# Shaping an antibody Fv against a DUF1737 protein

An aspartate in the target's C-terminal loop lies where two heavy-chain loops of this antibody converge, and each hydrogen-bonds to it through its backbone. The target is a DUF1737 domain-containing protein from Gibbsiella quercinecans, and the site also takes in a helix, adjacent strands and a loop bearing an arginine.

Target sequence: MKAYRYITGPDDAEFCQRITKLLNNGWEIAGPATLTFDTERKRVICGQPITKEISSLEYTDDVDLNAI

Starting Fv: VH: QVQLVQSGAEVKKPGASVKVSCKASGYTFIVSNIHWVRQAPGQGLEWMGTIIIILDETNYAQKFQGRVSMTRDTSTSTVYMELSSLRYEDTAVYYCARSLPQKASVKHDTGAVTLGYWGQGTLVTVSS VL: QSVLTQPASVSGSPGQSITISCTGTSSDVDLLDYVSWYQQHPGKAPKLMIYEVSKRASGVSSRFSGSKSGNTASLTISGLQAEDEADYYCFSSFWPRPGVFGGGTKLTVL

Modelled complex:
Amino acid sequence: MKAYRYITGPDDAEFCQRITKLLNNGWEIAGPATLTFDTERKRVICGQPITKEISSLEYTDDVDLNAI
Amino acid sequence: QVQLVQSGAEVKKPGASVKVSCKASGYTFIVSNIHWVRQAPGQGLEWMGTIIIILDETNYAQKFQGRVSMTRDTSTSTVYMELSSLRYEDTAVYYCARSLPQKASVKHDTGAVTLGYWGQGTLVTVSS
Amino acid sequence: QSVLTQPASVSGSPGQSITISCTGTSSDVDLLDYVSWYQQHPGKAPKLMIYEVSKRASGVSSRFSGSKSGNTASLTISGLQAEDEADYYCFSSFWPRPGVFGGGTKLTVL
Repeated sequence: MKAYRYITGPDDAEFCQRITKLLNNGWEIAGPATLTFDTERKRVICGQPITKEISSLEYTDDVDLNAI
Repeated sequence: QVQLVQSGAEVKKPGASVKVSCKASGYTFIVSNIHWVRQAPGQGLEWMGTIIIILDETNYAQKFQGRVSMTRDTSTSTVYMELSSLRYEDTAVYYCARSLPQKASVKHDTGAVTLGYWGQGTLVTVSS
Repeated sequence: QSVLTQPASVSGSPGQSITISCTGTSSDVDLLDYVSWYQQHPGKAPKLMIYEVSKRASGVSSRFSGSKSGNTASLTISGLQAEDEADYYCFSSFWPRPGVFGGGTKLTVL
């Protein structure tokens, strides 16, 4: 299966650390990062699409995307 | 139905190690995370760490780093938590918990965790 | 380090509504965005009641509701019943951050 995640979070070092850990766990950058402004919280929100190939599994609703 | 069944109560001396098991059933084990949470007598809940089953990858609370080891056996759908160099303050009930699955339908993926299913708990008593 | 603060105890009479608070540190404005709430009766494992601030877990009574305002999340129990007497914990975790429980709140039904 090929899994997709649209990772989101504040524009800060923790977001970068989270993406770095995901890349080291076999996830790949799947497209350009995005920025938007959250008017309620008055801050920038990052988005980063990532994918991962797991040939031994098929996607079902039982799959926890945090656990692959 | 999801079940997490833990091993029985343990009594250990200070300086020893304990290994608690958690057997999962009723769901696809390898695509889940298992967390360990403990509770000392009369105290609150304390998160100890997590294991990503398919990756065999762990993330431990700093307090337990170097003393805790979380492992799994995919053939028996079982997770283990081993705590070494036991002290009297390690006397607690130890719980395993499974996170609620994050599904592909989530449009914002913050990495948030919810502890949806719990084992019955295992009392570990450290006494001389 | 992230900290979640709860009152040590709250009480109410049968049929009343009560609210249990969970306050994060002011420097971590996201800590409560996906907070979950757990009920624990004496000698029992915790049970998920509310997740993602306001979503009820399967099988949980509509008497339980969750909300958030600013840096405080709230669990509200309406129509208090004797079986609601338990300890209640808030929890926050955002992988790869470590998980954090609040200190717990003992609810007494008088």

All structures and changes in binding described here are predictions, with no measurement behind them. Numbering is sequential along each chain. Antibody residues are marked heavy or light, and unmarked residues, such as that aspartate, D64, belong to the target.

Initially, heavy V31 and heavy Q102 hold the C-terminal loop, while heavy D109 forms salt bridges with R5 and R18. Light D30 and light D33 face R41, and CDR-L3 rests against the helix.

## 1. Heavy T110Y

Heavy T110Y, in CDR-H3, is expected to enhance affinity. The threonine offers a backbone hydrogen bond to R18, whereas the tyrosine lies against G9 and P10. Glycine leaves the backbone exposed and proline is nonpolar, so this surface plausibly suits a flat ring. Heavy E57 also gains a salt bridge with K21. The variant becomes the parent sequence, the best so far and the basis for further replacements.

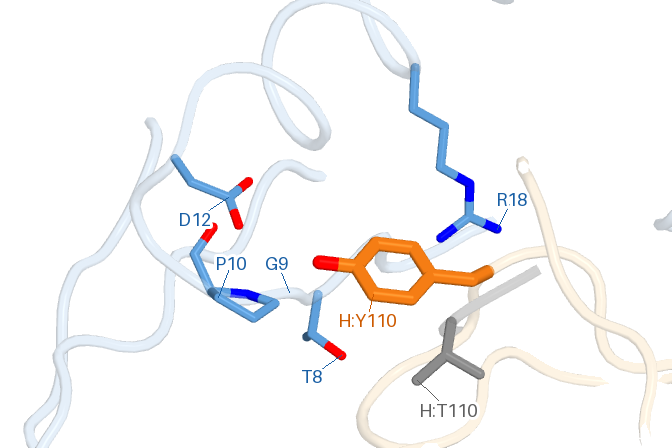
Heavy T110Y beside T8, G9, P10 and R18, with the old side chain gray, the new one orange and target residues blue. In every panel, a dashed line is a polar contact in that particular model; the description keeps to bonds found in a majority of the models.

## 2. Heavy S99Y

With heavy S99Y, the Fv is predicted to bind far more weakly. The serine, in CDR-H3, only grazes D64, and the tyrosine variant yields no reliable model of the complex. There may be too little room for a ring, but no contacts are available to confirm that. The parent sequence stands.

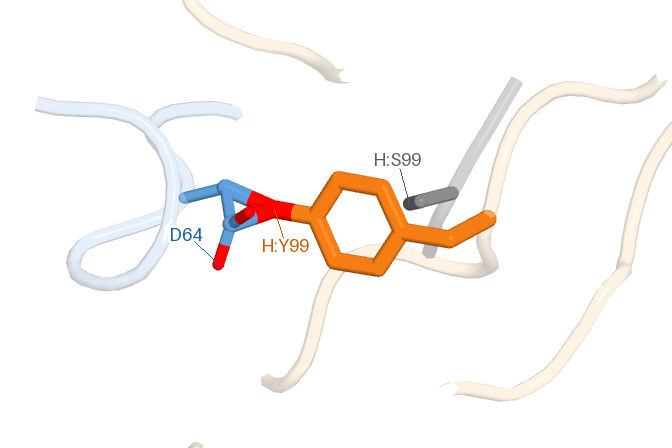
Heavy S99Y and the target's D64.

## 3. Heavy L55N/Q102L

Heavy L55N/Q102L comes out ahead in the prediction. In CDR-H2, asparagine turns a simple contact with N25 into a hydrogen bond, matching amide to amide. In CDR-H3, leucine gives up glutamine's hydrogen bond to N66 but keeps the backbone bonds to D64 and L65, and adds nonpolar contact with L65. Either change could help, and both are carried forward.

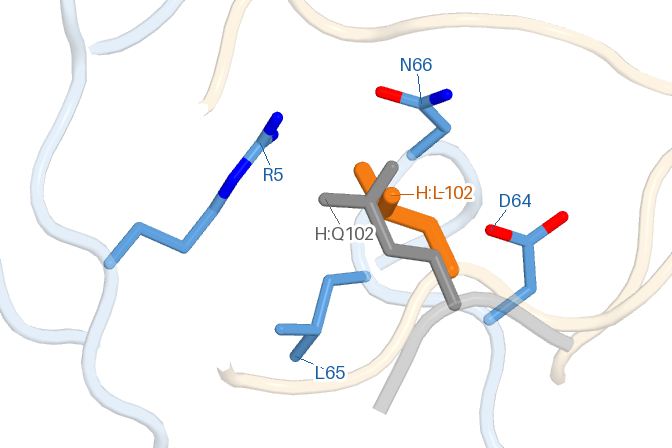
Heavy Q102L among R5, D64, L65 and N66.

## 4. Heavy Y27G/N33G/L102I

The combination heavy Y27G/N33G/L102I is expected to reduce affinity. Isoleucine preserves the backbone bonds but loses leucine's side-chain contact with L65, and heavy G33 gives up the asparagine's packing against A67. Heavy position 27 hardly reaches D62 either way, yet heavy T28, V31 and R98 all lose contacts with that residue. The glycines may loosen CDR-H1, although the cause cannot be isolated. The variant is set aside.

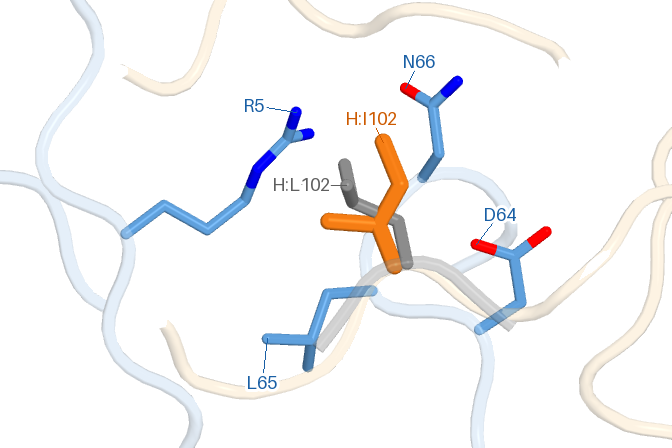
Heavy L102I with R5, D64, L65 and N66.

## 5. Heavy L102Q/Y110T and light V29I

Heavy L102Q/Y110T with light V29I falls behind the parent sequence in the prediction. The restored threonine loses the ring's cover of T8 and G9, and the restored glutamine no longer leans on N66. In CDR-L1, isoleucine gains contact with R41. Undoing earlier replacements probably explains the loss, but the light-chain change could contribute too. None is kept.

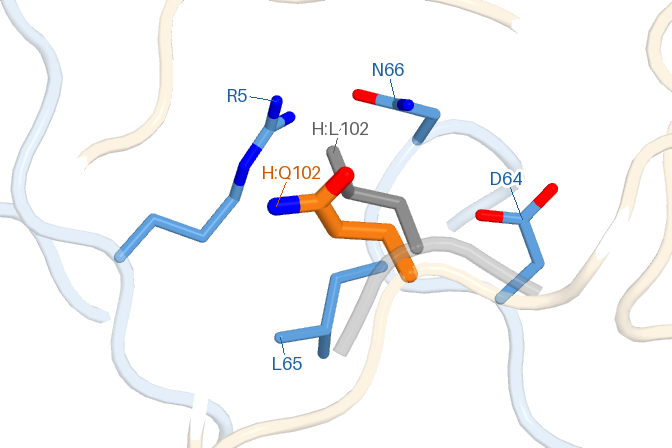
Heavy L102Q near R5, D64, L65 and N66.

## 6. Heavy P101K/H108Q

For heavy P101K/H108Q, both in CDR-H3, predicted binding is much weaker. The proline sits against D62 and D64. Lysine touches more, spanning D61 to D64 and hydrogen-bonding to the D61 backbone, but forms no salt bridge despite the acidic surroundings. Meanwhile, heavy L102 loses its backbone bond to L65, and heavy R98 its bond to D62. Proline may hold the loop in register, though the replacement at heavy 108, which only brushes T8 before and after, cannot be excluded. The parent sequence is unchanged.

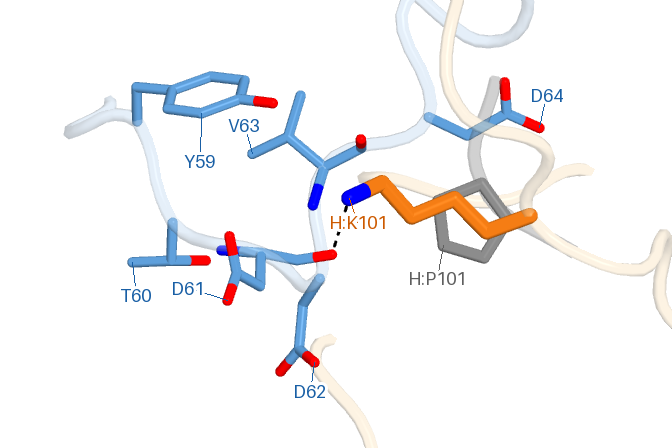
Heavy P101K alongside the target stretch from Y59 to D64.

## 7. Heavy N33A/L100K and light P96K

Heavy N33A/L100K with light P96K is predicted to bind more tightly. In CDR-L3, the proline's contact with K21 gives way to lysine lying against E14, and light W95 gains a hydrogen bond to the E14 backbone and contact with Q17. Heavy A33 largely withdraws from A67, while heavy K100, like the leucine, scarcely meets D64. Positive charge near E14 and D64 may help, though neither lysine forms a salt bridge. The gain belongs to the set and comes despite losing the bond from heavy N55 to N25. All three enter the parent sequence.

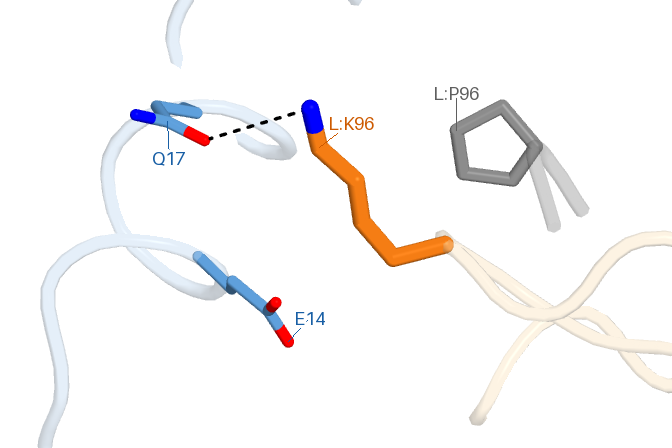
Light P96K near E14 and Q17, with the old binder superimposed on the new pose.

## 8. Heavy P101Y

Heavy P101Y is expected to lower affinity. The tyrosine reaches D64, L65 and N66 but leaves D62, and heavy T28 loses its hydrogen bonds and packing there. As with lysine, a broader contact accompanies lost hydrogen bonds nearby, suggesting that proline's compact, rigid shape matters. Proline stays.

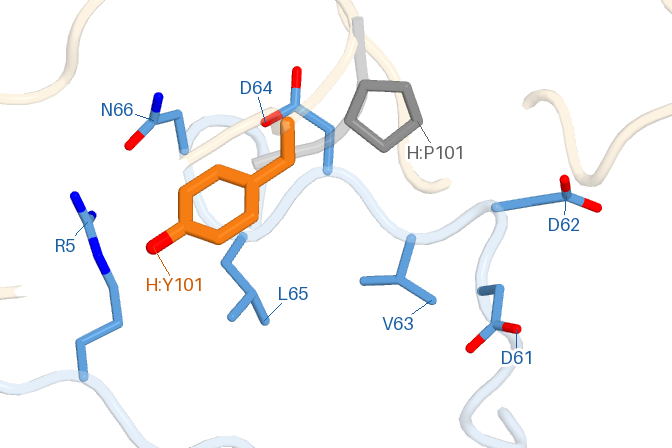
Heavy P101Y with R5 and the stretch from D61 to N66.

## 9. Heavy L102Y

Predicted affinity is essentially unchanged by heavy L102Y. The ring exchanges leucine's contact with L65 for one with R5, still meets N66, and retains the backbone bonds to D64 and L65. This looks like an even trade, and leucine remains.

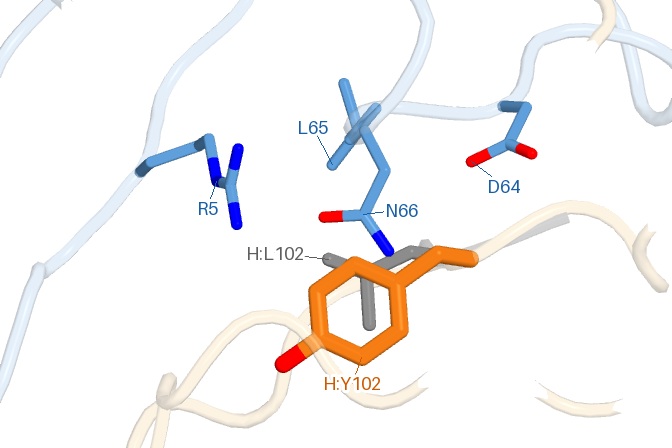
Heavy L102Y amid R5, D64, L65 and N66.

## 10. Heavy V31T/K100R

Heavy V31T/K100R comes out level in the prediction. In CDR-H1, threonine has nearly valine's shape and keeps its contacts with V63 and I68 and its backbone bond to D64, though it loses D62. Arginine preserves the charge at heavy 100 and stays on the fringe of D64. These conservative replacements seem tolerated together, but neither is adopted.

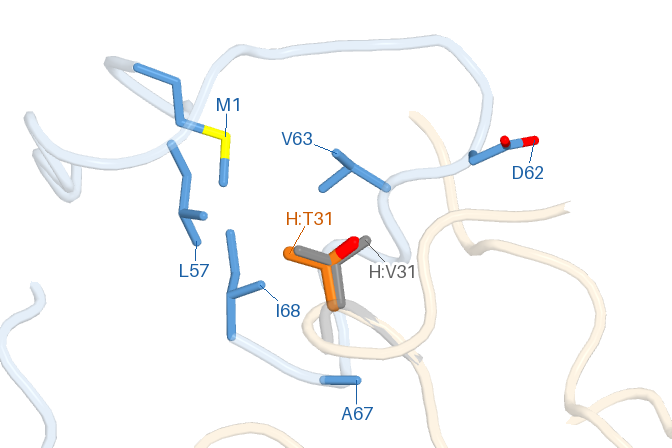
Heavy V31T surrounded by M1, L57, D62, V63, A67 and I68.

## 11. Heavy R98K/S99D and light V29L

Heavy R98K/S99D with light V29L is expected to reduce affinity sharply. At the base of CDR-H3, lysine fails to keep arginine's hydrogen bond to the D62 backbone, and the new aspartate brings negative charge close to D64. Light L29 loses both the backbone bond and the packing that valine now has with R41. Each is a plausible liability, with no way to divide the cost, and the variant is dropped.

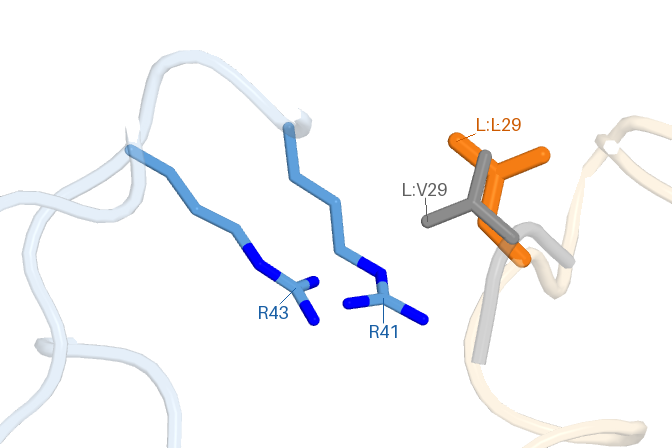
Light V29L with R41 and R43.

## 12. Heavy Y27F

Heavy Y27F is predicted to bind about as tightly as the parent sequence. Both rings, in CDR-H1, make only glancing contact with D62, so the hydroxyl appears dispensable. Tyrosine is retained.

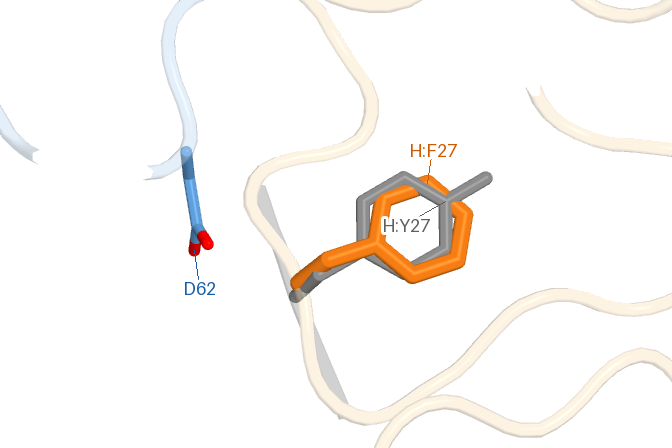
Heavy Y27F and the target's D62.

## 13. Heavy Y110T

On its own, heavy Y110T comes out behind in the prediction. Threonine recovers the backbone bond to R18 but uncovers T8 and G9, and a new contact between heavy H108 and T8 evidently does not compensate. This mirrors the first variant and supports a contribution from the ring itself, which stays.

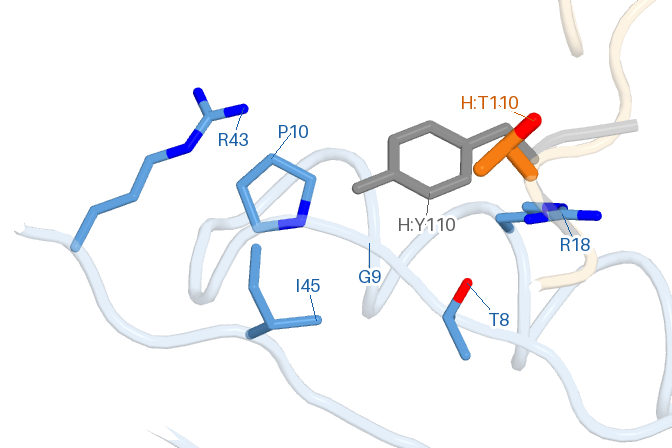
Heavy Y110T near T8, G9, P10, R18, R43 and I45.

## 14. Heavy V31L

The replacement heavy V31L leads to weaker predicted binding. Leucine keeps V63 and the backbone bond to D64, but extends toward M1 and L57 at the expense of D62 and I68. Since the threonine variant also loses D62 without a net penalty, the fit of a short, beta-branched side chain against I68 is the likelier distinction. Valine is kept.

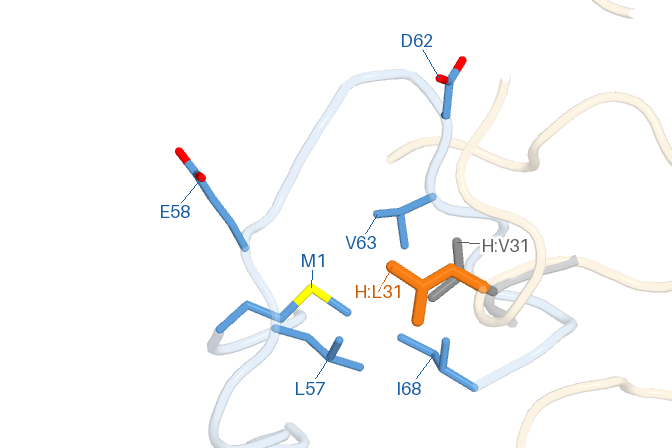
Heavy V31L among M1, L57, E58, D62, V63 and I68.

## 15. Light D30Y

Light D30Y makes no appreciable difference to expected affinity. The aspartate's salt bridges with R41 and R43 give way to a ring resting against P10, R41 and I45. Nonpolar contact apparently offsets the lost charge pairing, and the parent sequence stands.

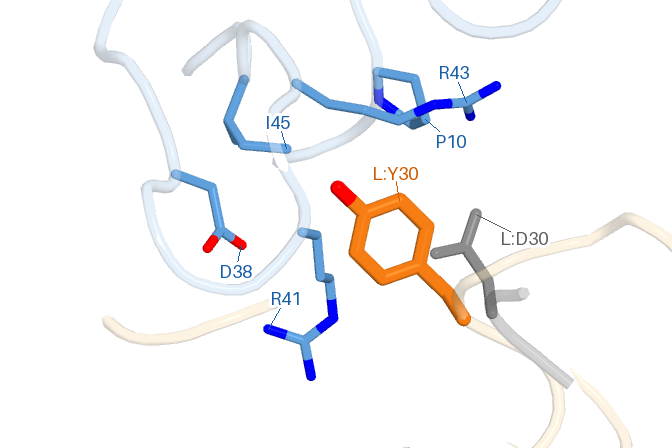
Light D30Y with P10, D38, R41, R43 and I45.

## What the target wants from a binder

The best design is variant 7, carrying heavy N33A/L55N/L100K/Q102L/T110Y and light P96K. It is predicted to bind far more tightly than the starting Fv, and its interface is modelled with confidence.

Final Fv: VH: QVQLVQSGAEVKKPGASVKVSCKASGYTFIVSAIHWVRQAPGQGLEWMGTIIIINDETNYAQKFQGRVSMTRDTSTSTVYMELSSLRYEDTAVYYCARSKPLKASVKHDYGAVTLGYWGQGTLVTVSS VL: QSVLTQPASVSGSPGQSITISCTGTSSDVDLLDYVSWYQQHPGKAPKLMIYEVSKRASGVSSRFSGSKSGNTASLTISGLQAEDEADYYCFSSFWKRPGVFGGGTKLTVL

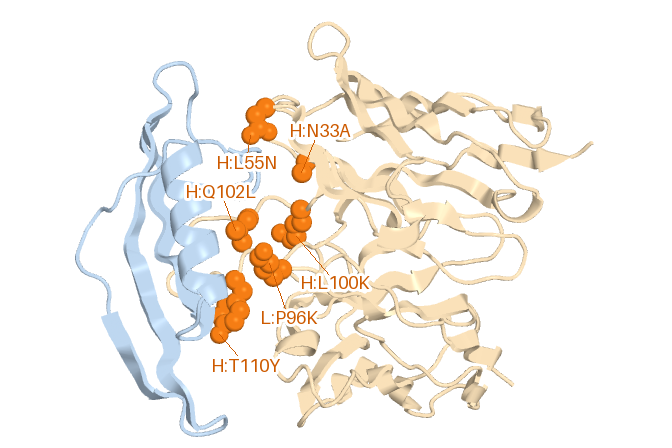
The final complex, with the target pale blue, the binder pale orange and side chains that differ from the start as orange spheres.

The predictions favor a binder that follows the backbone of the target's C-terminal loop, with heavy V31 and L102 bonding to D64 and L65, and heavy T28 and R98 to D62. They prefer a short, beta-branched side chain at heavy 31 and proline at heavy 101, while leucine or tyrosine serves at heavy 102. The clearest single gain is tyrosine at heavy 110, covering the surface around G9.

Around this core, the modelled interface pairs heavy D109 with R5 and R18, heavy E57 with K21, heavy K103 with D61, light D33 with R41 and light R97 with E14, while light W95 lies along the helix. None of these is tested by replacement. Light 30 accepts either an acid or an aromatic ring.

The predictions disfavor tyrosine at heavy 99 or 101, leucine at heavy 31 and threonine at heavy 110. More tentatively, since these appear only in combinations, they argue against glycines in CDR-H1, lysine at heavy 98 or 101, leucine at light 29 and an acid beside D64. Reaching more of this target is not expected to help when it disturbs the fit along that C-terminal loop.